Student: The target is 8-oxo-dGTP diphosphatase from Bacteriovoracales: MEISIVIPYRIEEDGIVLFGQKRQEDGPLDGKFEFPGGKIEDGESCEEAARREFLEEVGSELNKISLFTHLSFKYPDRSVFLYVYVTDYIESMNLIAQKISFENAQNEVEELNIPDANKTIIMRLVEHFLRESKYNE

The starting antibody Fv, numbered sequentially along each chain, is: VH: QVQLVQSGAEVKKPGASVKVSCKASGYSFLYYNINWMRQAPGQGLEWMGWIDPLTGGTTYADKFQGRVTFTLDTSISTAYMELSRLRSDDTAVYYCARLPQDLPSLKSYWGQGTLVTVSS VL: DVVMTQSPLSLPVTLGQPASISCRSSQSLVRLDGYSLLHWYLQKPGQSPQLLIYLASKRASGVPDRFSGSGSGTDFTLKISRVEAEDVGVYYCMQDLRNLPTFGQGTKLEIK

The two are predicted to dock like this:
């Protein structure tokens, strides 16, 4: 199963702000945090899927997106291949912010009620931007 | 700095098992797979499989399925590879490694290797 | 399994001259994002393998620019523009499409 997602972000001095959506429904499922994305369709590139799912779910067209990483996860019944794009957040996207501090990232991420794949993505993003900060000194 | 430090050389008899450790430091251990490779004397590199430290999930190369087991001790950032029913052609240097992840991974990190000698 | 075939298996080179190593895969290594999942390693004598090139053409951090990679799909090339003494060792191509790595046989580069 092939999936594309897009993570809008902003860097702050002490952390990274990631942007996504929470389910807003009548009932007990409200509030679960998720990144925009979905399955890649036949004949579609992973970037095309990322842009299509973002437009469908968020209502915004994307300008520049960059492939951040590719992940594979093995579940008992299948393997999932995840293409993770990043883009700068713009206010017109109107998404929910989730800040992760650089100093306490592991504890903060472990406390989030999100899938393991998303925890891995967030921690790899944190470590990437810490490395980028080191290079810019 | 990222380091993978392996346990020392082993001498084993055919039919025995060997367990090689790989202690990681300098990065967030749970969020990157540990791959295991081996290299017989004078031969090329051979992939044995990987373990995902976050989930405990494993994949083994077909050649080693049923003889190799990967385990973890996440409290000390350590991965283990155990190879059972050893044969003389299992004599090799065994490596743990963090292989390239896609962008933005710019490096791959390998342990120093562990020589396992299987002889009667 | 994806089979990786290197040539030549032995490569004697004069210092300061170019070198070229070929790697061919039994199937396309192109992923849905357009990258070819082909990487090059150097194993210097007595050392663990070290990454030179990832995603067919991107140099790993700290790798000199005399190393370059090219190709896509099934045919890949590693080039060294001017061979230096420290380039001696065995070069491996590796694919990791679908996170199931396989290595080429290796190419031993030696100074004549």
């Amino acid at each position: 199963m092939e999936i594309s997602i897009v993570i809008p972000y902003r860097i702050e001095e002490d952390g990274i702000v990631l942007f996504g959506q929470k389910r807003q429904e009548d009932g007990p499922l409200d509030g679960k945090f998720e990144f925009p994305g979905g399955k890649i369709e036949d004949g579609e590139s992973c970037e095309e899927a990322a842009r299509r799912e973002f437009l469908e779910e968020v209502g915004s067209e994307l300008n520049k997106i960059s492939l951040f990483t590719h992940l594979s996860f093995k579940y008992p019944d299948r393997s999932v291949f995840l293409y993770v794009y990043v883009t700068d957040y713009i206010e017109s996207m109107n998404l929910i912010a989730q800040k992760i501090s650089f100093e306490n990232a592991q504890n903060e991420v472990e406390e989030l009620n999100i899938p393991d794949a998303n925890k891995t993505i967030i921690m790899r993003l944190v470590e990437h931007f810490l490395r980028e900060s080191k290079y810019n000194e | 700095q990222v380091q993978l430090v392996q346990s020392g050389a082993e001498v084993k008899k055919p039919g025995a098992s060997v367990k090689v450790s790989c202690k990681a430091s300098g990065y967030s251990f749970l969020y990157y797979n540990i791959n295991w490779m081996r290299q017989a004397p004078g031969q090329g590199l051979e992939w044995m499989g990987w373990i995902d430290p976050l989930t405990g999930g494993t994949t083994y190369a077909d050649k080693f399925q049923g003889r190799v087991t990967f385990t973890l001790d996440t409290s000390i950032s350590t991965a283990y590879m155990e190879l059972s029913r050893l044969r003389s052609d299992d004599t090799a240097v065994y490596y743990c490694a963090r292989l390239p992840q896609d962008l933005p991974s710019l490096k791959s990190y390998w342990g120093q290797g562990t020589l396992v000698t299987v002889s009667s | 399994d994806v089979v990786m075939t290197q040539s030549p298996l032995s490569l004697p080179v004069t210092l300061g001259q170019p070198a070229s190593i070929s790697c061919r895969s039994s199937q396309s290594l192109v992923r849905l994002d357009g990258y070819s999942l082909l990487h090059w390693y150097l194993q210097k004598p007595g050392q663990s393998p070290q990454l030179l090139i990832y995603l067919a053409s991107k140099r790993a951090s700290g790798v000199p620019d005399r190393f370059s990679g090219s190709g896509s799909g099934t045919d890949f090339t590693l080039k060294i523009s001017r061979v230096e003494a420290e380039d001696v060792g065995v070069y491996y191509c590796m694919q990791d499409l679908r996170n199931l790595p396989t290595f080429g046989q290796g190419t031993k580069l030696e100074i004549k």

Tutor: Every structure and binding outcome we discuss is a computational prediction rather than a measurement.

Student: What does L:R31K do in the light chain?

Tutor: Predicted binding is stronger, so this candidate becomes the parent, the design we build on. L:Arg31 lies against the target's His70 and Tyr83 (target residues carry no prefix). Lysine keeps Tyr83, meets Cys46 and forms a salt bridge with Glu2. That charge pair probably outweighs the contacts lost by L:Leu32 and L:Asp33.

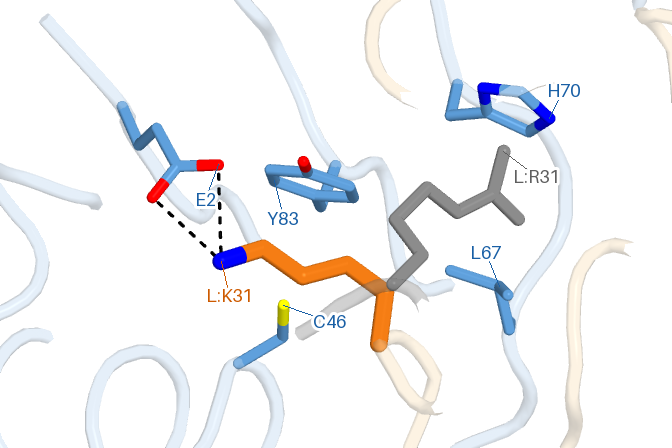
L:R31K, with the old side chain gray, the new one orange, and target Glu2, Cys46, His70 and Tyr83 blue. Here and below, any dashes link polar atoms that lie close in one sampled model; only those that persist from model to model count as bonds in the text.

Student: And H:Y27K in the heavy chain?

Tutor: It comes out far behind in the prediction. H:Tyr27 only grazes Glu127, and lysine only grazes Gln106, but neighboring H:Ser28 loses its backbone hydrogen bond to Glu127. The tyrosine may support the shape of CDR-H1.

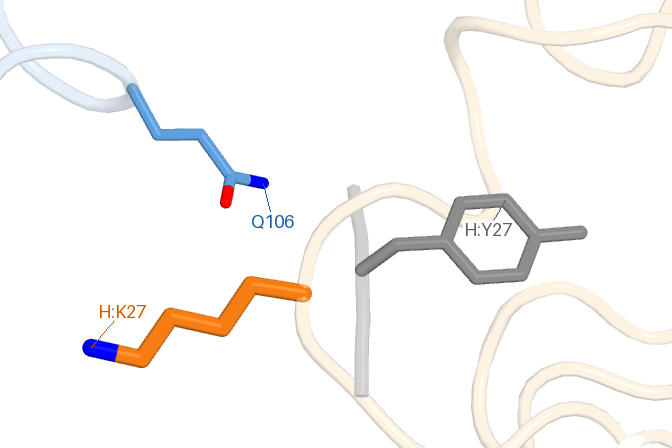
H:Y27K near target Gln106, with the old binder laid onto the new pose.

Student: What about H:L54M?

Tutor: Predicted affinity is lower. Both side chains rest against Asp116, while L:Arg98 loses a backbone hydrogen bond to Ser72. The local contacts don't explain the decline.

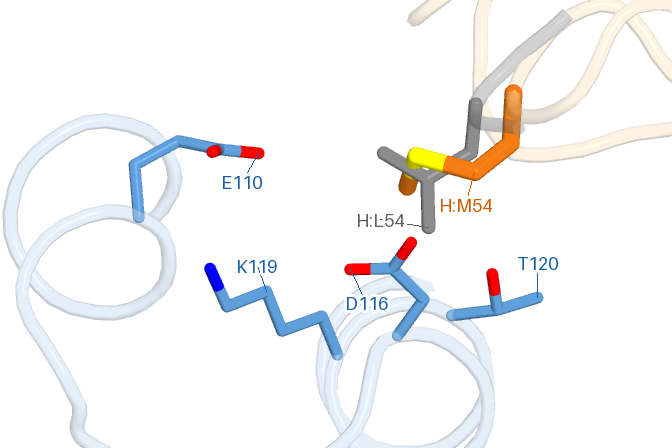
H:L54M beside target Asp116, Lys119 and Thr120.

Student: How does L:G34P fare?

Tutor: The modelled interface improves, and the replacement is kept. Glycine has no steady target contact and proline merely brushes Glu47, but L:Leu32 gains Cys46 and L:Asp33 no longer crowds the negative Glu47. Proline's rigidity may hold CDR-L1 in a more suitable shape.

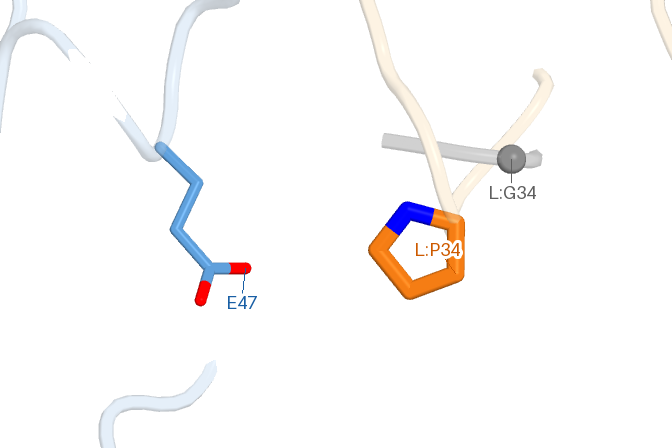
L:G34P near target Glu47.

Student: What happens with H:L30N + H:Y31W + L:R98L?

Tutor: Predicted binding is much weaker. H:Asn30, like leucine, hardly reaches Gln106. H:Trp31 keeps tyrosine's contacts and adds Lys119 and Thr120, yet H:Thr55 leaves Asp116. L:Leu98 retains Phe81 but loses the Glu2 salt bridge and Ser72 hydrogen bond. The bulkier ring may fit poorly, though no single replacement can be blamed.

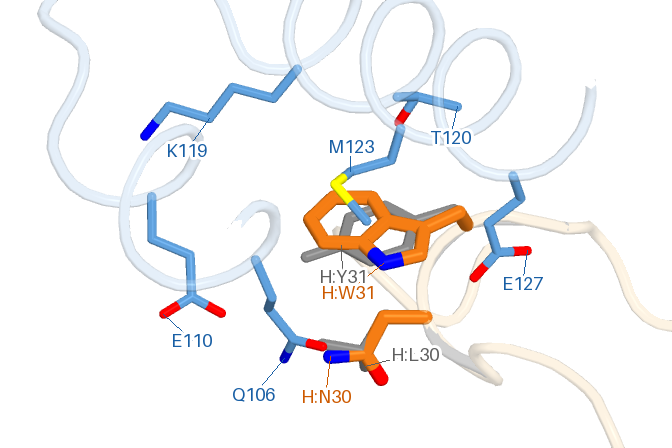
H:L30N + H:Y31W with target Gln106, Lys119, Thr120 and Met123.

Student: And H:N33E + H:Q101D + L:Y35N?

Tutor: This candidate is predicted to bind more tightly, so all three enter the parent. H:Glu33 sits at the margin of Leu71, Ser72 and Arg124, H:Asp101 keeps the backbone hydrogen bond to Thr69, and L:Asn35 still touches Leu67. Nearby, H:Asp102 gains a hydrogen bond to His128. Added negative charge plausibly suits the region around Arg124, but the individual effects are unresolved.

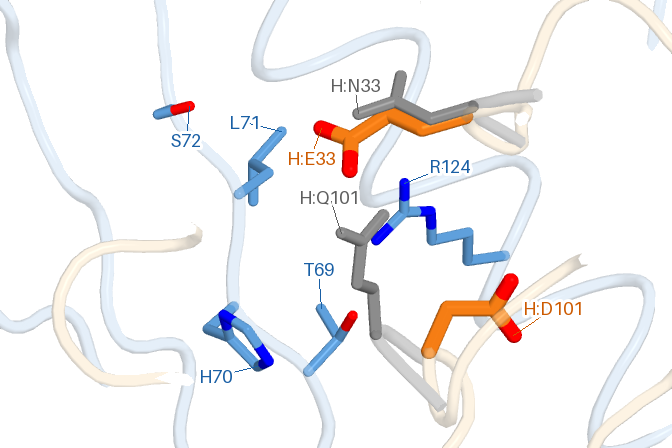
H:N33E + H:Q101D with target Thr69, Leu71, Ser72 and Arg124.

Student: What of H:L54Q + H:D101N + L:R98K?

Tutor: The modelled interface deteriorates. H:Gln54 adds hydrogen bonds to Thr120 and the Asp116 backbone, and H:Asn101 still holds Thr69. However, L:Lys98 lacks arginine's bridge to Glu2, and H:Asp102 loses its bond to His128. The new bonds apparently don't repay the losses.

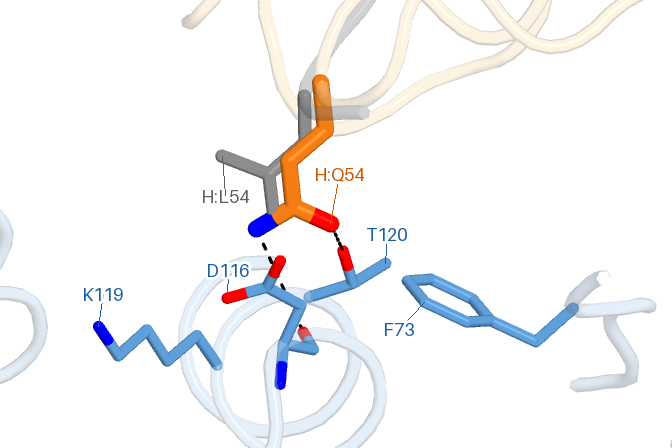
H:L54Q beside target Asp116 and Thr120.

Student: Does H:S105L change anything?

Tutor: Predicted affinity is about the same, so the parent stays. Serine skims His128, whereas leucine leans on Arg131, an added contact with no evident benefit.

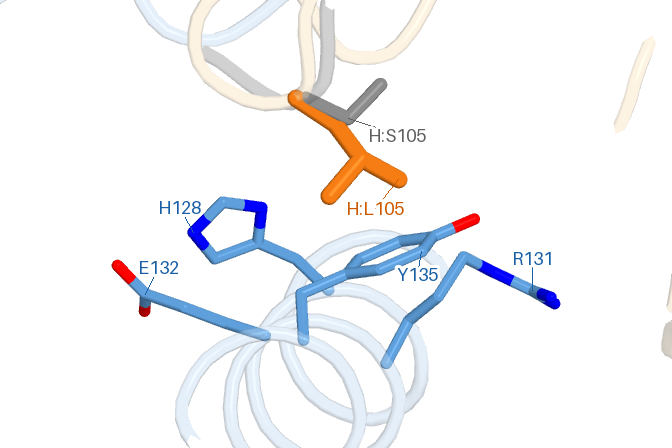
H:S105L near target His128 and Arg131.

Student: How about H:T59E + H:D101T + L:P34Y?

Tutor: It is predicted to bind more weakly. H:Glu59 turns a faint contact with Lys74 into a salt bridge, L:Tyr34 reaches Ser45, and H:Thr101 keeps the Thr69 bond. But H:Asp102 loses His128, and H:Tyr32 no longer presses against Glu127, which may matter more.

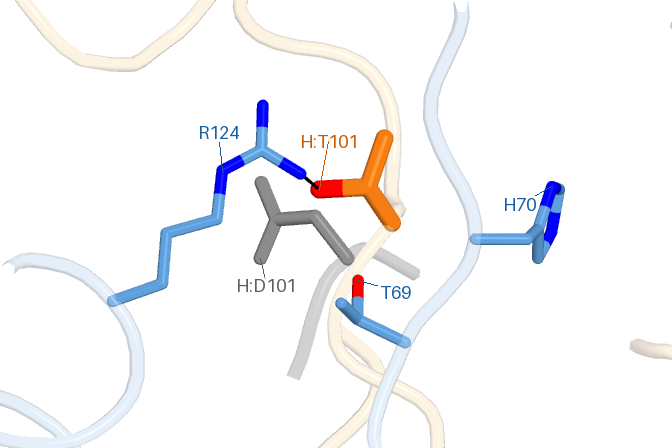
H:D101T with target Thr69, His70 and Arg124.

Student: What does L:R98S do?

Tutor: It comes out level in the prediction and isn't adopted. Serine keeps Phe81 and gives up the Glu2 salt bridge, while L:Lys31 settles against Glu2. Arginine's bridge therefore seems dispensable, and its loss is unlikely by itself to explain the earlier setbacks.

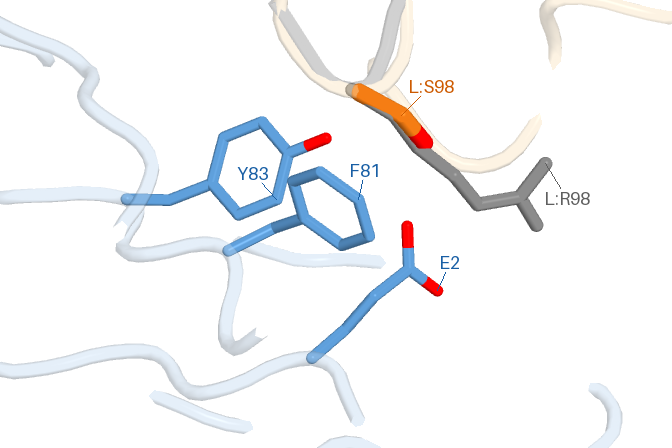
L:R98S with target Glu2, Phe81 and Tyr83.

Student: And H:Y27Q + H:Y31F + H:Y32F?

Tutor: Predicted affinity is far lower. H:Phe31 touches Met123 and Glu127 but loses Gln106, Thr120 and the backbone bond to Arg124. Neither H:Gln27 nor H:Phe32 makes steady contact, and the hydrogen bonds from H:Tyr32 and H:Ser28 to Glu127 disappear. The tyrosine hydroxyls may help seat this loop, although H:Y27Q could also be responsible.

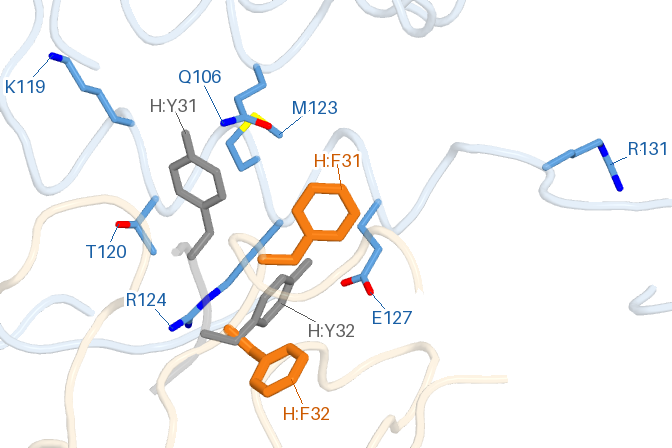
H:Y31F + H:Y32F with target Thr120, Met123, Arg124 and Glu127.

Student: What comes of H:Y31A + H:T59Y + L:D33S?

Tutor: The modelled interface deteriorates sharply. H:Ala31 retains Met123 and Arg124 but no longer reaches Gln106 or Thr120, and both H:Ser28 and H:Tyr32 lose a hydrogen bond to Glu127. H:Tyr59 lies on Lys74, while L:Ser33 remains peripheral. Removing the ring of H:Tyr31 is a plausible cause, though not isolated here.

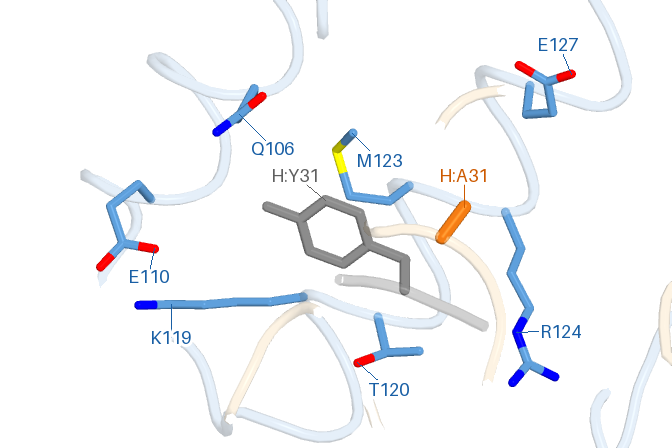
H:Y31A with target Gln106, Thr120, Met123 and Arg124.

Student: How does H:L30K + H:D101N + L:N99G compare?

Tutor: It falls behind the parent in the prediction. H:Lys30 gains a salt bridge with Glu110, but L:Gly99 gives up asparagine's His70 contact and Ser72 hydrogen bond. H:Asn101 keeps Thr69, while H:Asp102 loses Phe68 and His128. The His128 bond vanishes in each candidate that replaces H:Asp101, hinting at an indirect role for that aspartate.

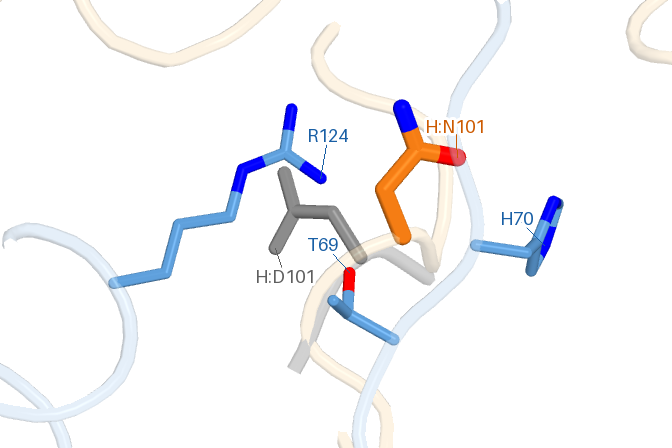
H:D101N with target Thr69, His70 and Arg124.

Student: What about H:Y31M alone?

Tutor: Predicted binding is far weaker. The pose is too uncertain to assign methionine any contacts. Tyrosine spans Gln106, Thr120 and Met123, and a flexible chain probably cannot stand in for its flat, polar-tipped ring.

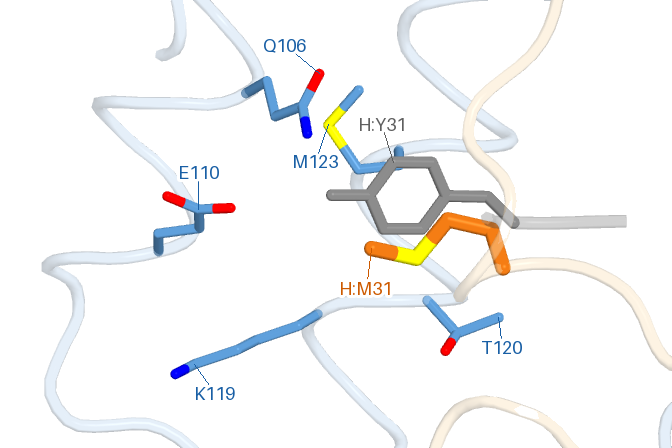
H:Y31M with target Gln106, Thr120 and Met123.

Student: And H:L103I?

Tutor: Predicted binding is essentially unchanged, and leucine stays. Both isomers nestle against Leu67, Phe68 and Thr69 and pair backbone to backbone with Phe68, so the site seems to accept either branching pattern.

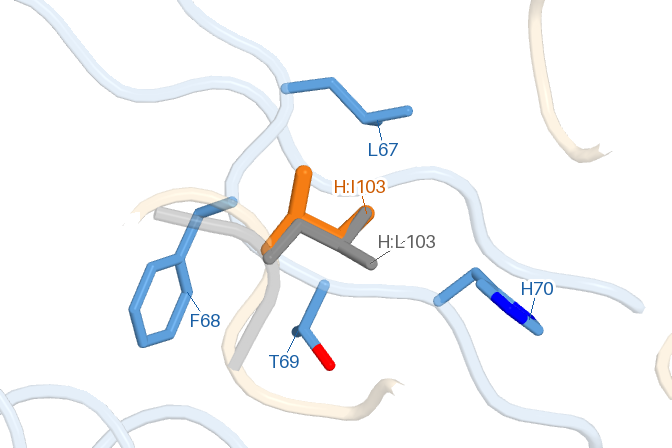
H:L103I against target Leu67, Phe68 and Thr69.

Student: What happens with H:Y32K?

Tutor: It is predicted to bind much more weakly. Tyrosine lies against Arg124 and hydrogen-bonds to Glu127. Lysine loses Glu127 and brings a positive charge close to Arg124, probably causing repulsion. H:Asp102 also loses His128, and L:Lys31 its backbone bond with Cys46.

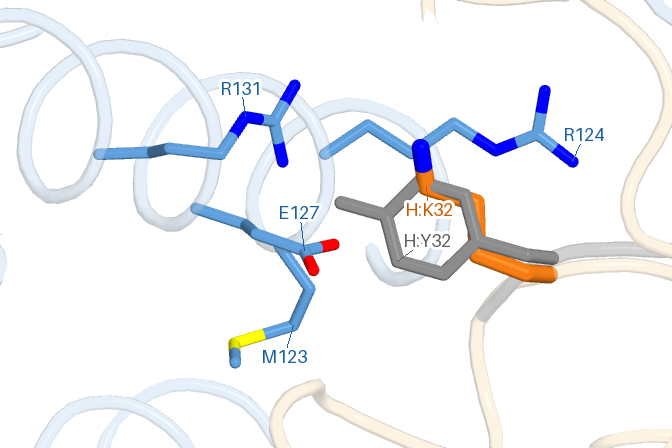
H:Y32K beside target Arg124 and Glu127.

Student: How does H:S28K fare?

Tutor: It roughly ties with the parent in the prediction and is not kept. Lysine rests on Glu127 without serine's hydrogen bonds, and H:Tyr32 loses its bond there too. New backbone bonds, from H:Thr58 to Lys74 and L:Arg98 to Tyr83, may compensate.

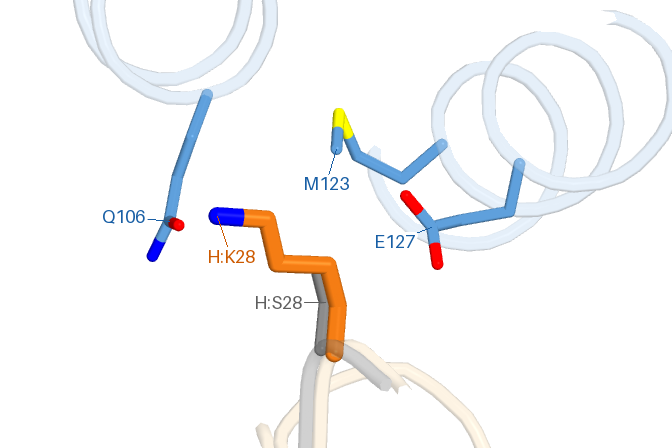
H:S28K near target Gln106, Met123 and Glu127.

Student: Which design is best overall?

Tutor: The one carrying L:R31K + L:G34P + H:N33E + H:Q101D + L:Y35N. Its predicted binding is far stronger than the starting design's, and its interface is modelled with confidence: VH: QVQLVQSGAEVKKPGASVKVSCKASGYSFLYYEINWMRQAPGQGLEWMGWIDPLTGGTTYADKFQGRVTFTLDTSISTAYMELSRLRSDDTAVYYCARLPDDLPSLKSYWGQGTLVTVSS VL: DVVMTQSPLSLPVTLGQPASISCRSSQSLVKLDPNSLLHWYLQKPGQSPQLLIYLASKRASGVPDRFSGSGSGTDFTLKISRVEAEDVGVYYCMQDLRNLPTFGQGTKLEIK

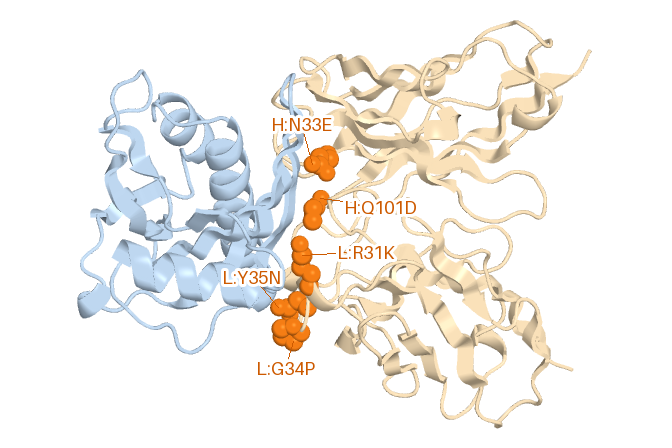
The final complex, with the target pale blue, the binder pale orange and side chains that differ from the start as orange spheres.

Student: So what does this target want from a binder?

Tutor: The predictions favor tyrosines in CDR-H1: H:Tyr31 across Gln106, Thr120 and Met123, H:Tyr32 at Arg124 and Glu127, and H:Tyr27 as likely loop support. In CDR-H3 they favor acidic H:Asp101, introduced together with H:Glu33 and L:Asn35, beside H:Asp102, which engages His128 and Arg131. A branched hydrophobic residue such as H:Leu103 suits Leu67 and Phe68. In CDR-L1, they prefer L:Lys31 facing Glu2 and a rigid L:Pro34.

H:Ser28, H:Ser105 and L:Arg98 each tolerate the single replacement tried. The predictions argue against replacing the CDR-H1 tyrosines, putting positive charge beside Arg124, or swapping H:Leu54 for methionine. Extra salt bridges to Lys74 or Glu110 don't rescue candidates that also lose the contact between H:Asp102 and His128.